Side-chain swaps in a nanobody modelled against excisionase

Target sequence, excisionase: MSAETNFSNARFMTVAEVADVLRVSKMTVYRLVHSGEMPAVRFGRSFRVPEEAVAQYLKGAVVDGQSETA

Starting nanobody (VHH) sequence: EVQLVESGGGVVQPGGSLRLSCAASGFSLSTYAMHWVRQAPGKGPEWVSSISVKGKFTLYADSVKGRFTISRDNSKNTLYLQMNSLRPEDTALYYCARTKPIIIDYETGQLRFDYSSQGTLVTVSS

This is the structural model for those sequences.
């Protein structure tokens, strides 16, 4: 079962860029994606993450103080 | 037995508000990302909103951004959609769905769901 999404004008980050911004490993980013804690868009054989999702994740992480180094 | 049961649908005037609930049983919401999807008469399923497993991110379709708010209460095993400033074009069957990963195919624009509910009708009178 599926539904059409309309992500017009969305900006995306690579997994490496997300890992750098969040100050976590790339493995942690993949784990977040596969667990449903962070969305991804499949570009062929690679993933990208919407900037909006990263920004929201950072907002929560700043409040928690948990996103130092993993 | 996995179940998702919606409530809160009905008839409302333009500009009005409704709050939809989706109660889960047979599984814990705490390990799934949750979504709202709607299907207007004669149209295909349209993604409305998503909330991540822990609720740290929310996404909205442009057509509802600023008017709808998705939320979850994992302690009550329930998903919500607050719908404000309703318009006739919001008339649709609304249902909730779950995924473990939230992966959208860039080429098709499609999001696939593991399980979805039967739906509740929302009618916004013109």
């Amino acid at each position: 079962m599926s539904a059409e999404t309309n992500f017009s004008n969305a900006r995306f980050m690579t997994v490496a860029e997300v890992a750098d911004v969040l100050r976590v490993s790339k493995m942690t980013v993949y784990r977040l994606v596969h667990s449903g804690e962070m969305p991804a868009v499949r570009f062929g054989r690679s993933f990208r993450v919407p900037e909006e999702a990263v920004a929201q994740y950072l907002k929560g992480a700043v409040v928690d103080g948990q996103s130092e180094t993993a | 037995e996995v179940q998702l049961v919606e409530s809160g649908g009905g008839v409302v005037q333009p500009g009005g508000s409704l709050r939809l609930s989706c109660a889960a049983s047979g599984f814990s919401l705490s390990t799934y990302a949750m979504h709202w999807v709607r299907q207007a008469p004669g149209k295909g399923p349209e993604w409305v909103s998503s909330i991540s497993v822990k609720g740290k991110f929310t996404l909205y379709a442009d057509s509802v951004k600023g008017r709808f708010t998705i939320s979850r209460d994992n302690s009550k095993n329930t998903l919500y959609l607050q719908m404000n400033s309703l318009r006739p074009e919001d008339t649709a069957l609304y249902y909730c769905a779950r995924t473990k990963p939230i992966i959208i195919d860039y080429e098709t624009g499609q999001l696939r769901f593991d399980y979805s509910s039967q739906g509740t009708l929302v009618t916004v009178s013109s």

The site combined the target's N-terminal strand (M1 to E4) and following loop, a second strand (A40 to F43), the G36 to P39 loop, and helical surfaces around H34 and Q56. The binder's CDR3 made backbone hydrogen bonds with both strands, its CDR2 lay across the G36 to P39 loop and the Q56 helix, and framework residues V37, P45, W47 and Y95 met the N-terminal segment. Numbering is sequential along each chain and follows no antibody scheme. All structures and outcomes were computed, and none was checked by experiment. Each round altered the best design so far, called the template.

In round 1, the CDR3 swap I102W ranked worse than the starting design, which remained the template. Isoleucine had rested on target P39 and made a backbone hydrogen bond with A40. Tryptophan kept both and reached target G36 and M38, but binder K100 lost its backbone hydrogen bond with G36. The large ring may have gained its extra contact by displacing the neighbouring stretch of CDR3.

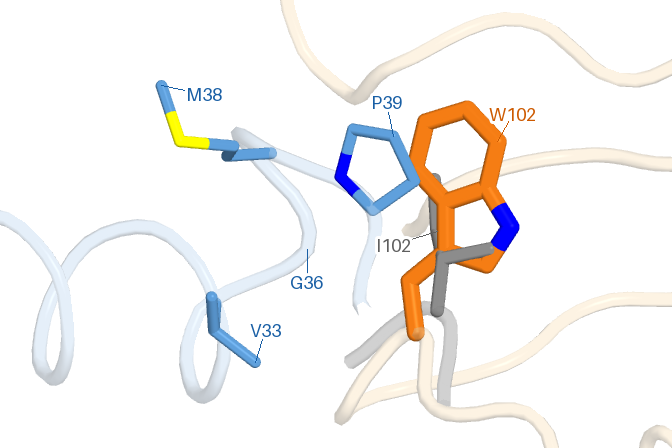
The I102W swap, with the old side chain in gray, the new one in orange, and target V33, G36, M38 and P39 in blue. The close-ups each come from a single predicted structure, whose polar contacts are dashed; only those that persist from model to model count as bonds in the text.

Round 2 introduced P101E, which was predicted to bind more tightly and became the template. Proline had lain against target H34, in a helix. Glutamate preserved that contact and added a hydrogen bond to the histidine, while binder Q110 settled against target S2. Either the new polar contact or release from proline's rigid backbone could have helped, and this swap alone could not separate them.

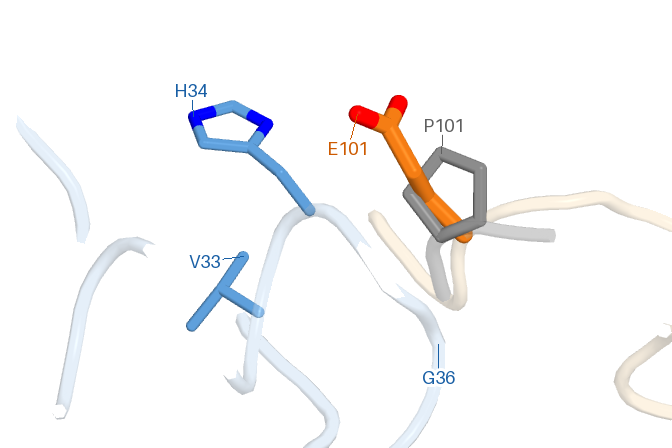
P101E beside target V33, H34 and G36.

Round 3 combined K54R, T58K, E101L and Y106I, and the variant ranked far worse. It could not be placed reliably on the target, so its contacts were unknown. In the template, binder K54 formed a salt bridge with target E37, T58 and E101 hydrogen-bonded to target Q56 and H34, and Y106 covered target F12, V41 and F43. With CDR2 and CDR3 altered together, no single swap could be blamed.

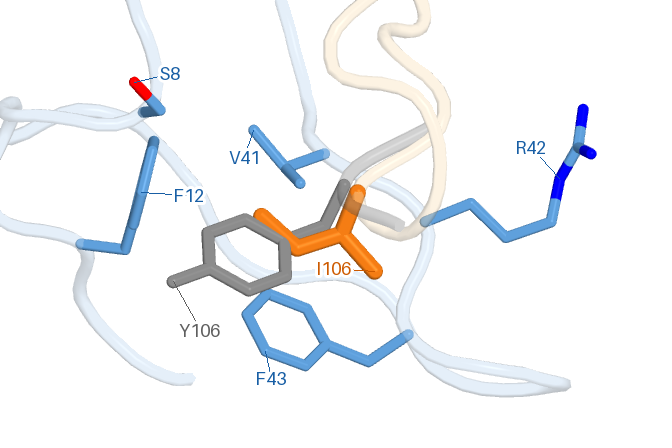
Y106I with target S8, F12, V41, R42 and F43.

I102N, in round 4, was predicted to bind more weakly and was dropped. Asparagine retained the contact with target P39 and the backbone bond to A40, yet the bond between binder K100 and target G36 disappeared again. New hydrogen bonds from CDR2 to target E37 and Q56 did not make up the difference. A polar amide was probably a poorer partner than isoleucine for the nonpolar proline ring.

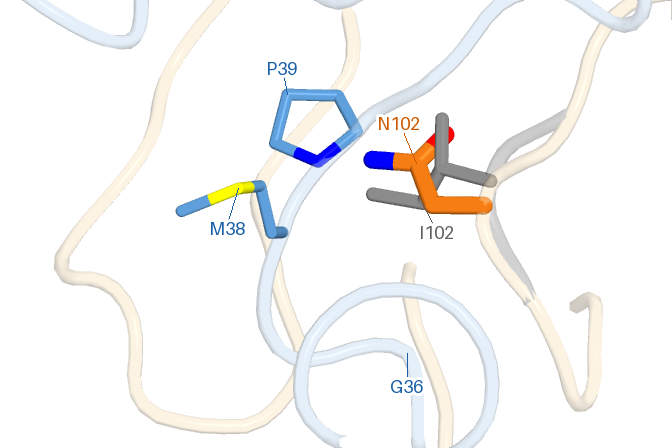
I102N near target G36, M38 and P39.

Round 5 tested I104F, which left the ranking about the same and the template unchanged. Both residues touched target T5 and F7 and made backbone hydrogen bonds with A40 and R42, linking two segments of the target. Phenylalanine also reached target V41. There seemed to be room for a larger hydrophobic group, but little to gain from it.

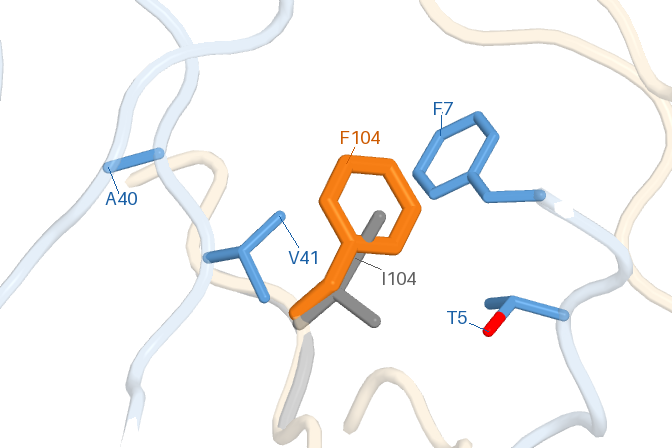
I104F among target T5, F7, A40 and V41.

With Y106E in round 6, predicted binding was essentially unchanged, and the swap was not kept. Glutamate gave up tyrosine's contact with target F12 but still lay against V41 and F43 and held the backbone bond to R42. The aromatic ring thus appeared dispensable, perhaps because strand pairing did most of the work and glutamate's methylene groups supplied enough packing.

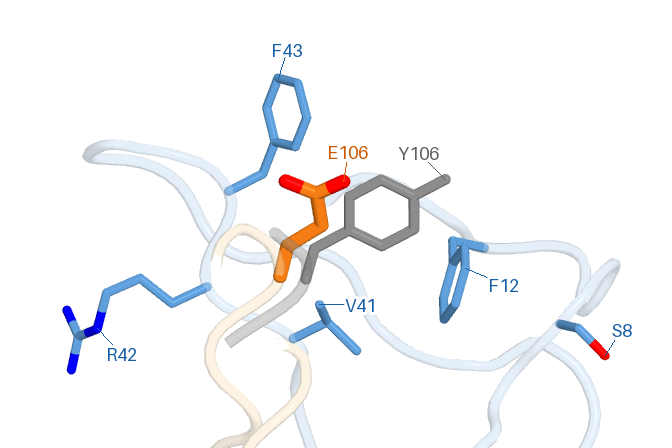
Y106E alongside target F12, V41, R42 and F43.

In round 7, L111Y ranked far worse than the template. This CDR3 residue paired through its backbone with target A3, and tyrosine maintained that bond while adding contact with target T5. The contacts did not explain so large a drop, although a bulky ring may have been hard to accommodate beside the N-terminal strand.

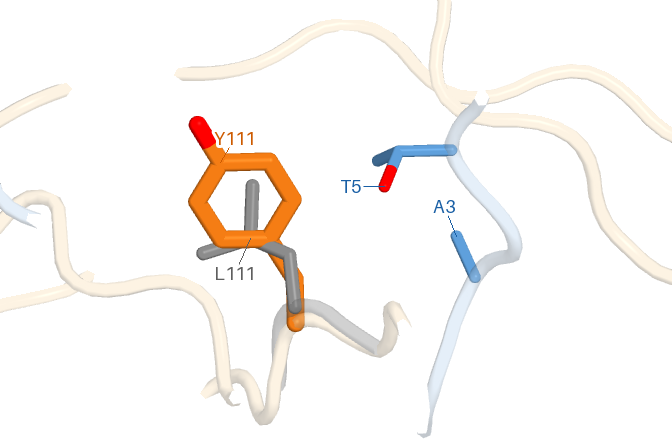
L111Y next to target A3 and T5.

Round 8 made the swap E101A and ranked about level with the template, so glutamate stayed. Alanine still touched target H34 but could not form the side-chain hydrogen bond. Since losing that bond cost so little, the gain in round 2 more likely came from removing proline than from anything particular to glutamate.

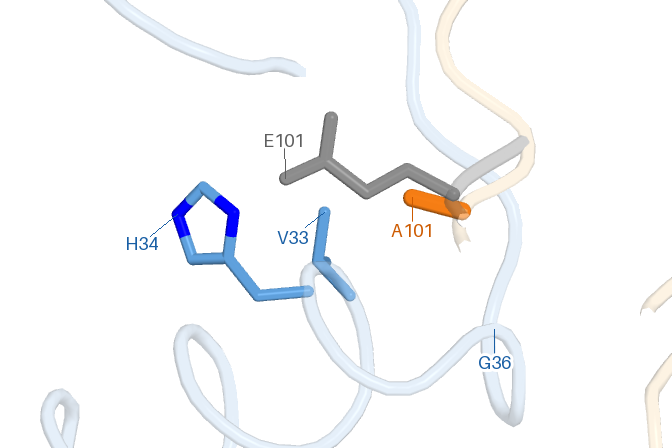
E101A with target V33, H34 and G36.

The round 9 swap, I102Y, was predicted to bind far more weakly. Like tryptophan, tyrosine extended from target P39 onto G36 and M38 and kept the backbone bond to A40. Once more binder K100 lost its bond to target G36. That loss accompanied aromatic and small polar replacements alike, suggesting that isoleucine's shape suited the local loop arrangement, though it did not explain why tyrosine fared worst.

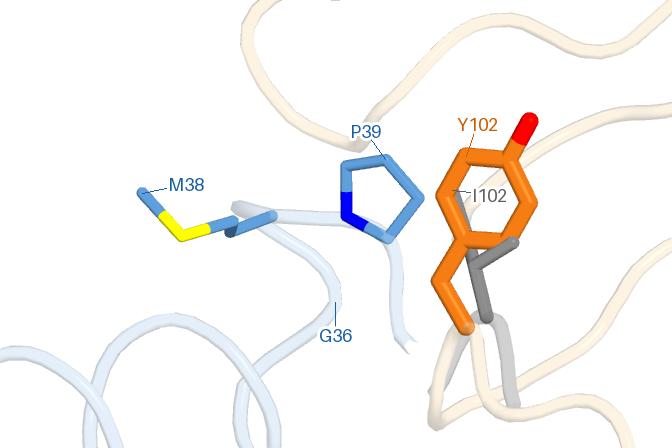
I102Y beside target G36, M38 and P39.

Round 10 brought together T58I, L59F, D105G and L111V, and the result ranked far worse. No dependable model of the complex emerged. Beforehand, binder T58 had bonded to target Q56, L59 had rested on target P39, D105 had only grazed target R42, and L111 had paired with target A3. Glycine might have loosened CDR3, or the other swaps might have fitted poorly, but their effects could not be separated.

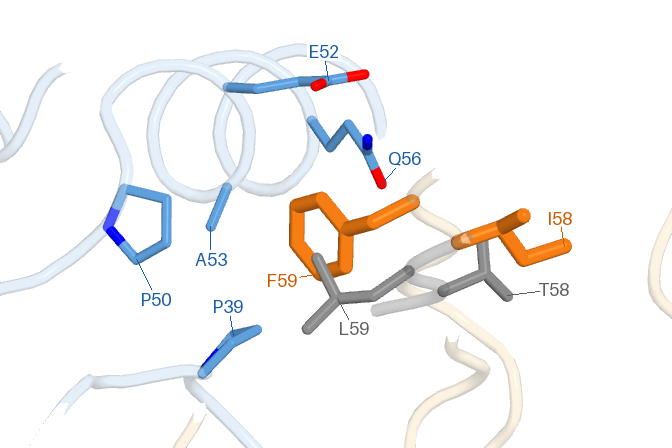
L59F and T58I with target P39, P50, E52, A53 and Q56.

Q110I made no appreciable difference to the ranking in round 11 and was not carried forward. Glutamine had touched and hydrogen-bonded to target S2, whereas isoleucine only brushed S2 and A3. The glutamine bond therefore seemed to contribute little, as is common for polar contacts that compete with water.

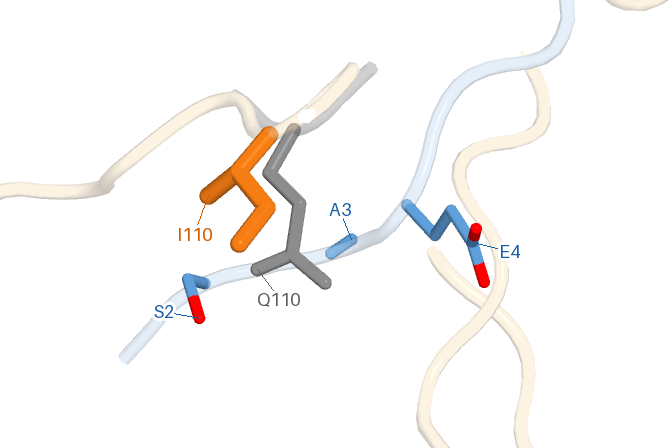
Q110I near target S2, A3 and E4.

Round 12 tested S52R, which ranked far worse. The small CDR2 serine had sat directly against target E37, and with arginine the binding arrangement became uncertain. A positive charge beside a glutamate might look attractive, but the long side chain probably lacked room where CDR2 approached the target loop.

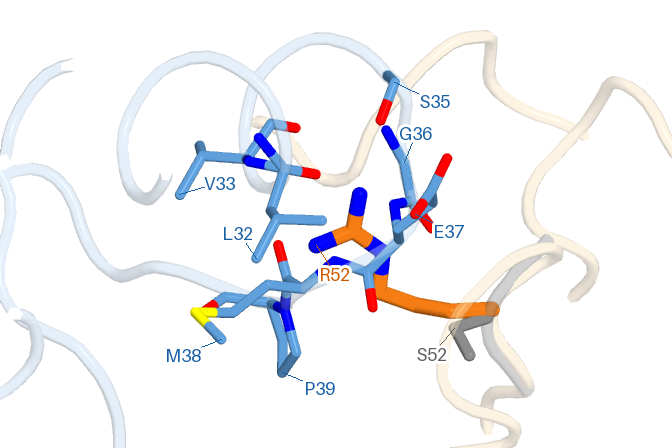
S52R laid onto the earlier design's pose, with target residues including S35, G36, E37, M38 and P39.

In round 13, S52R, D105E, L111I and R112M together also ranked far worse, with no trustworthy placement on the target. In the template, binder D105 had made only marginal contact with target R42, as had R112 with target M1 and S2, while L111 paired with target A3. S52R had produced a similar result alone, so the round revealed little about its companions except that they did not rescue it.

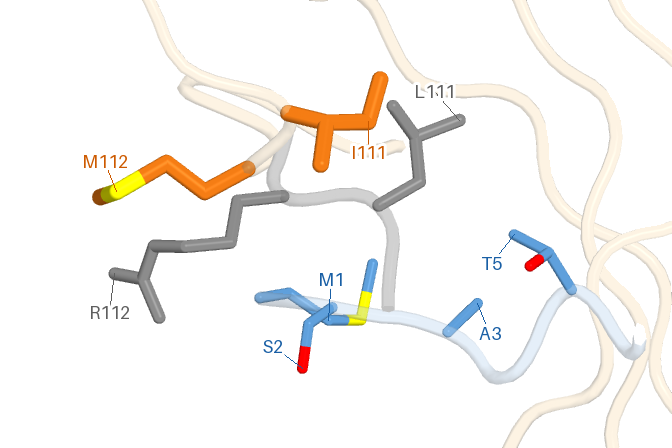
L111I and R112M laid onto the earlier design's pose, with target M1, S2, A3 and T5.

The round 14 variant carried F57Y, I102P, I103V and L111D and was predicted to bind far more weakly. Its position on the target was unresolved. Binder F57 had spanned the target's P39 loop and A53 helix, and I103 had nestled against target V33, R42 and F47. Proline lacks a backbone NH and could have disrupted pairing with target A40, while valine and aspartate offered less hydrophobic surface than the residues they replaced. None of these possible causes was isolated.

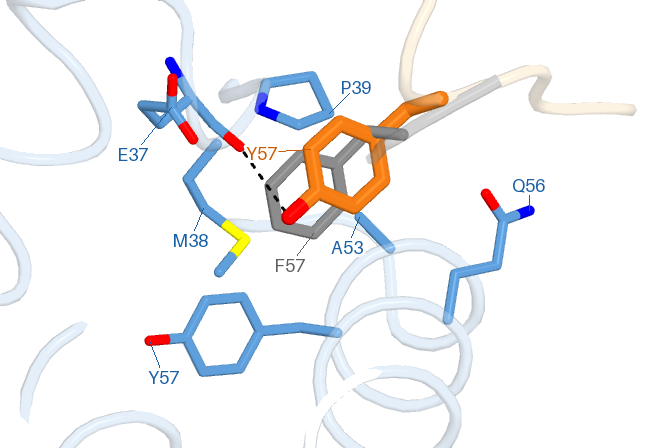
F57Y with target E37, M38, P39, A53, Q56 and Y57.

Round 15 combined K56R, Y106E, Q110R and R112Y, and this variant ranked better and became the template. Binder K56 had scarcely reached target Q56, whereas arginine lay against target Y57. Binder R110 kept a hydrogen bond to target S2, added one to its backbone, and extended along A3 and E4. Binder Y112 turned a glancing contact with target S2 into steady packing, and E106 again let go of target F12.

Because Y106E had been neutral alone, the gain probably arose among the other swaps, though none could be credited individually. Each increased contact where the old side chain had seemed to contribute little. Arginine suits such places because its long stem can pack while its tip forms hydrogen bonds or stays in water.

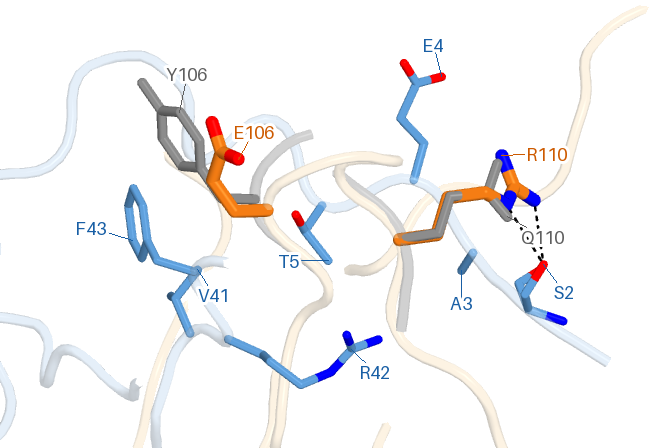
Q110R and Y106E with target S2 to T5 and V41 to F43.

In round 16, F113Y ranked on a par with the new template and was not adopted. Tyrosine preserved the backbone bond to target M1 and the packing on M1 and S2, but lost phenylalanine's contact with A3. Elsewhere, binder F57 picked up contact with target Q56. Either aromatic ring appeared adequate against the target's N-terminus.

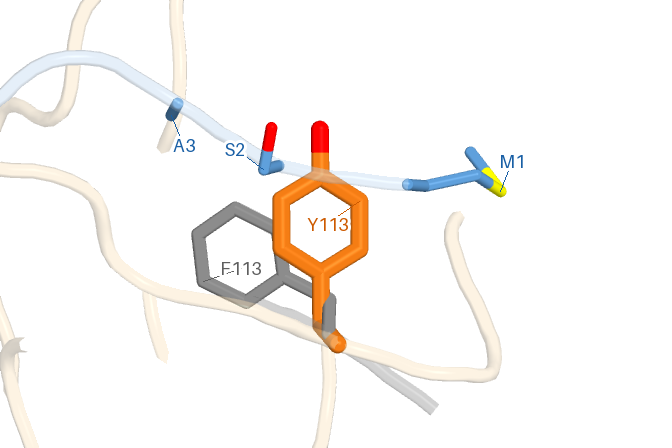
F113Y beside target M1, S2 and A3.

F57V, in round 17, was predicted to bind more tightly and was taken into the template. Valine relinquished phenylalanine's contacts with target E37 and M38, kept those with P39, A53 and Y57, and added Q56. Neighbouring binder T58 also gained a hydrogen bond to target Q56. The compact, branched side chain may have let CDR2 sit more comfortably against the helix, outweighing the lost loop contacts.

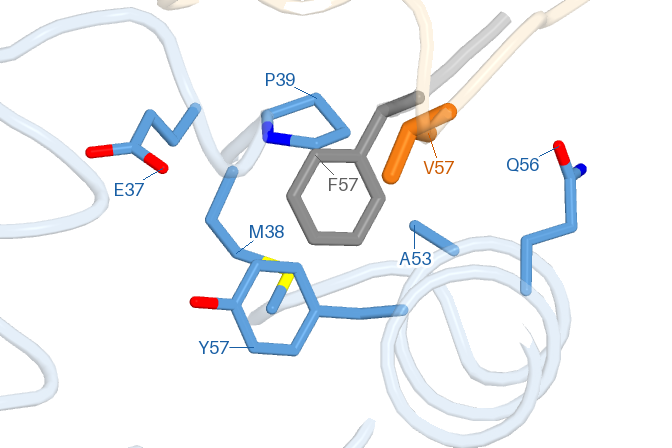
F57V among target E37, M38, P39, A53, Q56 and Y57.

Round 18 introduced T31D, and predicted binding stayed about the same, so threonine was retained. Neither residue at this CDR1 position made a lasting contact with the target. The added negative charge was presumably too far from the interface to matter.

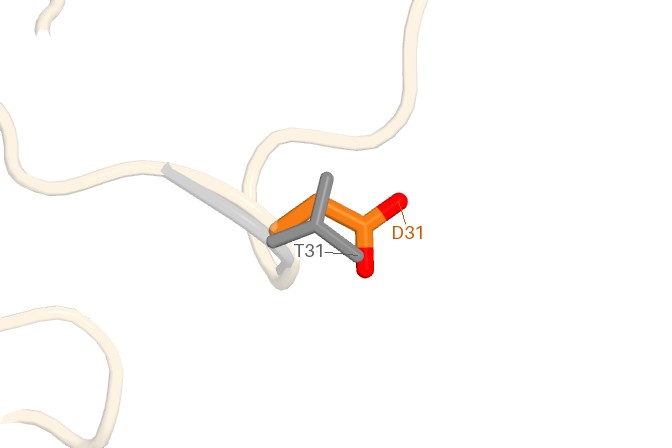
T31D, with no target residue close enough to be drawn.

In round 19, the combination of V57K, E101D, E106D and F113M ranked far worse and gave no reliable bound structure. Lysine put a charge where valine had packed against target P39, A53 and Y57. The aspartates shortened side chains that had touched target H34, V41 and F43, and methionine removed the ring lying on target M1 to A3. Any of these changes could have contributed.

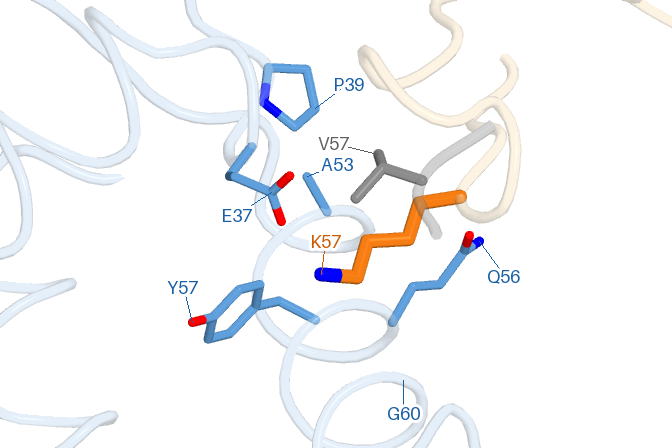
V57K with target E37, P39, A53, Q56, Y57 and G60.

The best design overall was the template from round 17, carrying K56R, F57V, P101E, Y106E, Q110R and R112Y. It ranked far better than the starting nanobody, and its interface was predicted with confidence. In that model, binder R56 hydrogen-bonded to the backbone of target Y57 and lay along G60 and A61, while binder K54 and K65 formed salt bridges with target E37 and E52, respectively.

Final nanobody sequence: EVQLVESGGGVVQPGGSLRLSCAASGFSLSTYAMHWVRQAPGKGPEWVSSISVKGRVTLYADSVKGRFTISRDNSKNTLYLQMNSLRPEDTALYYCARTKEIIIDEETGRLYFDYSSQGTLVTVSS

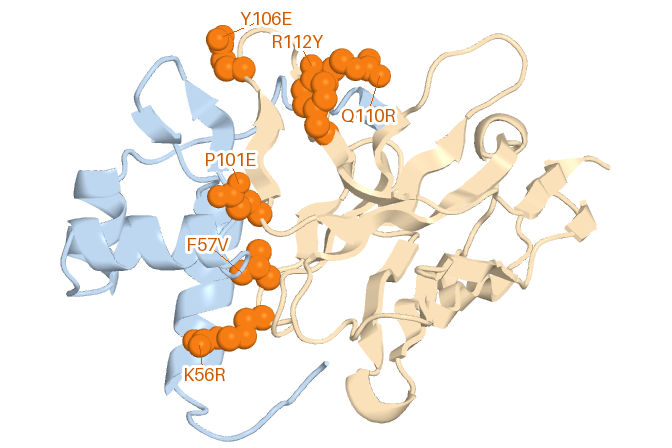
The whole final complex, with the target in pale blue, the binder in pale orange, and side chains that differ from the start as orange spheres.

Taken together, the predictions favored a binder whose CDR3 paired with both target strands: positions 102, 104 and 106 with target A40 and R42, and positions 109, 111 and 113 with target T5, A3 and M1. They favored keeping isoleucine at 102 and leucine at 111. Isoleucine or phenylalanine served at 104, tyrosine or glutamate at 106, and phenylalanine or tyrosine at 113, while 101 did well with glutamate or alanine in place of proline. Binder I103 and the framework residues supplied further packing but were never tested alone.

In CDR2, the predictions favored a small residue at 52 and a compact hydrophobic one at 57, facing target P39 and the Q56 helix. Arginines at binder 56 and 110 and tyrosine at 112 were favored as part of a group. The swaps to avoid were aromatic residues or asparagine at 102, tyrosine at 111 and arginine at 52. Several of these touched more of the target and still ranked worse, so fit appeared to matter more than the amount of contact.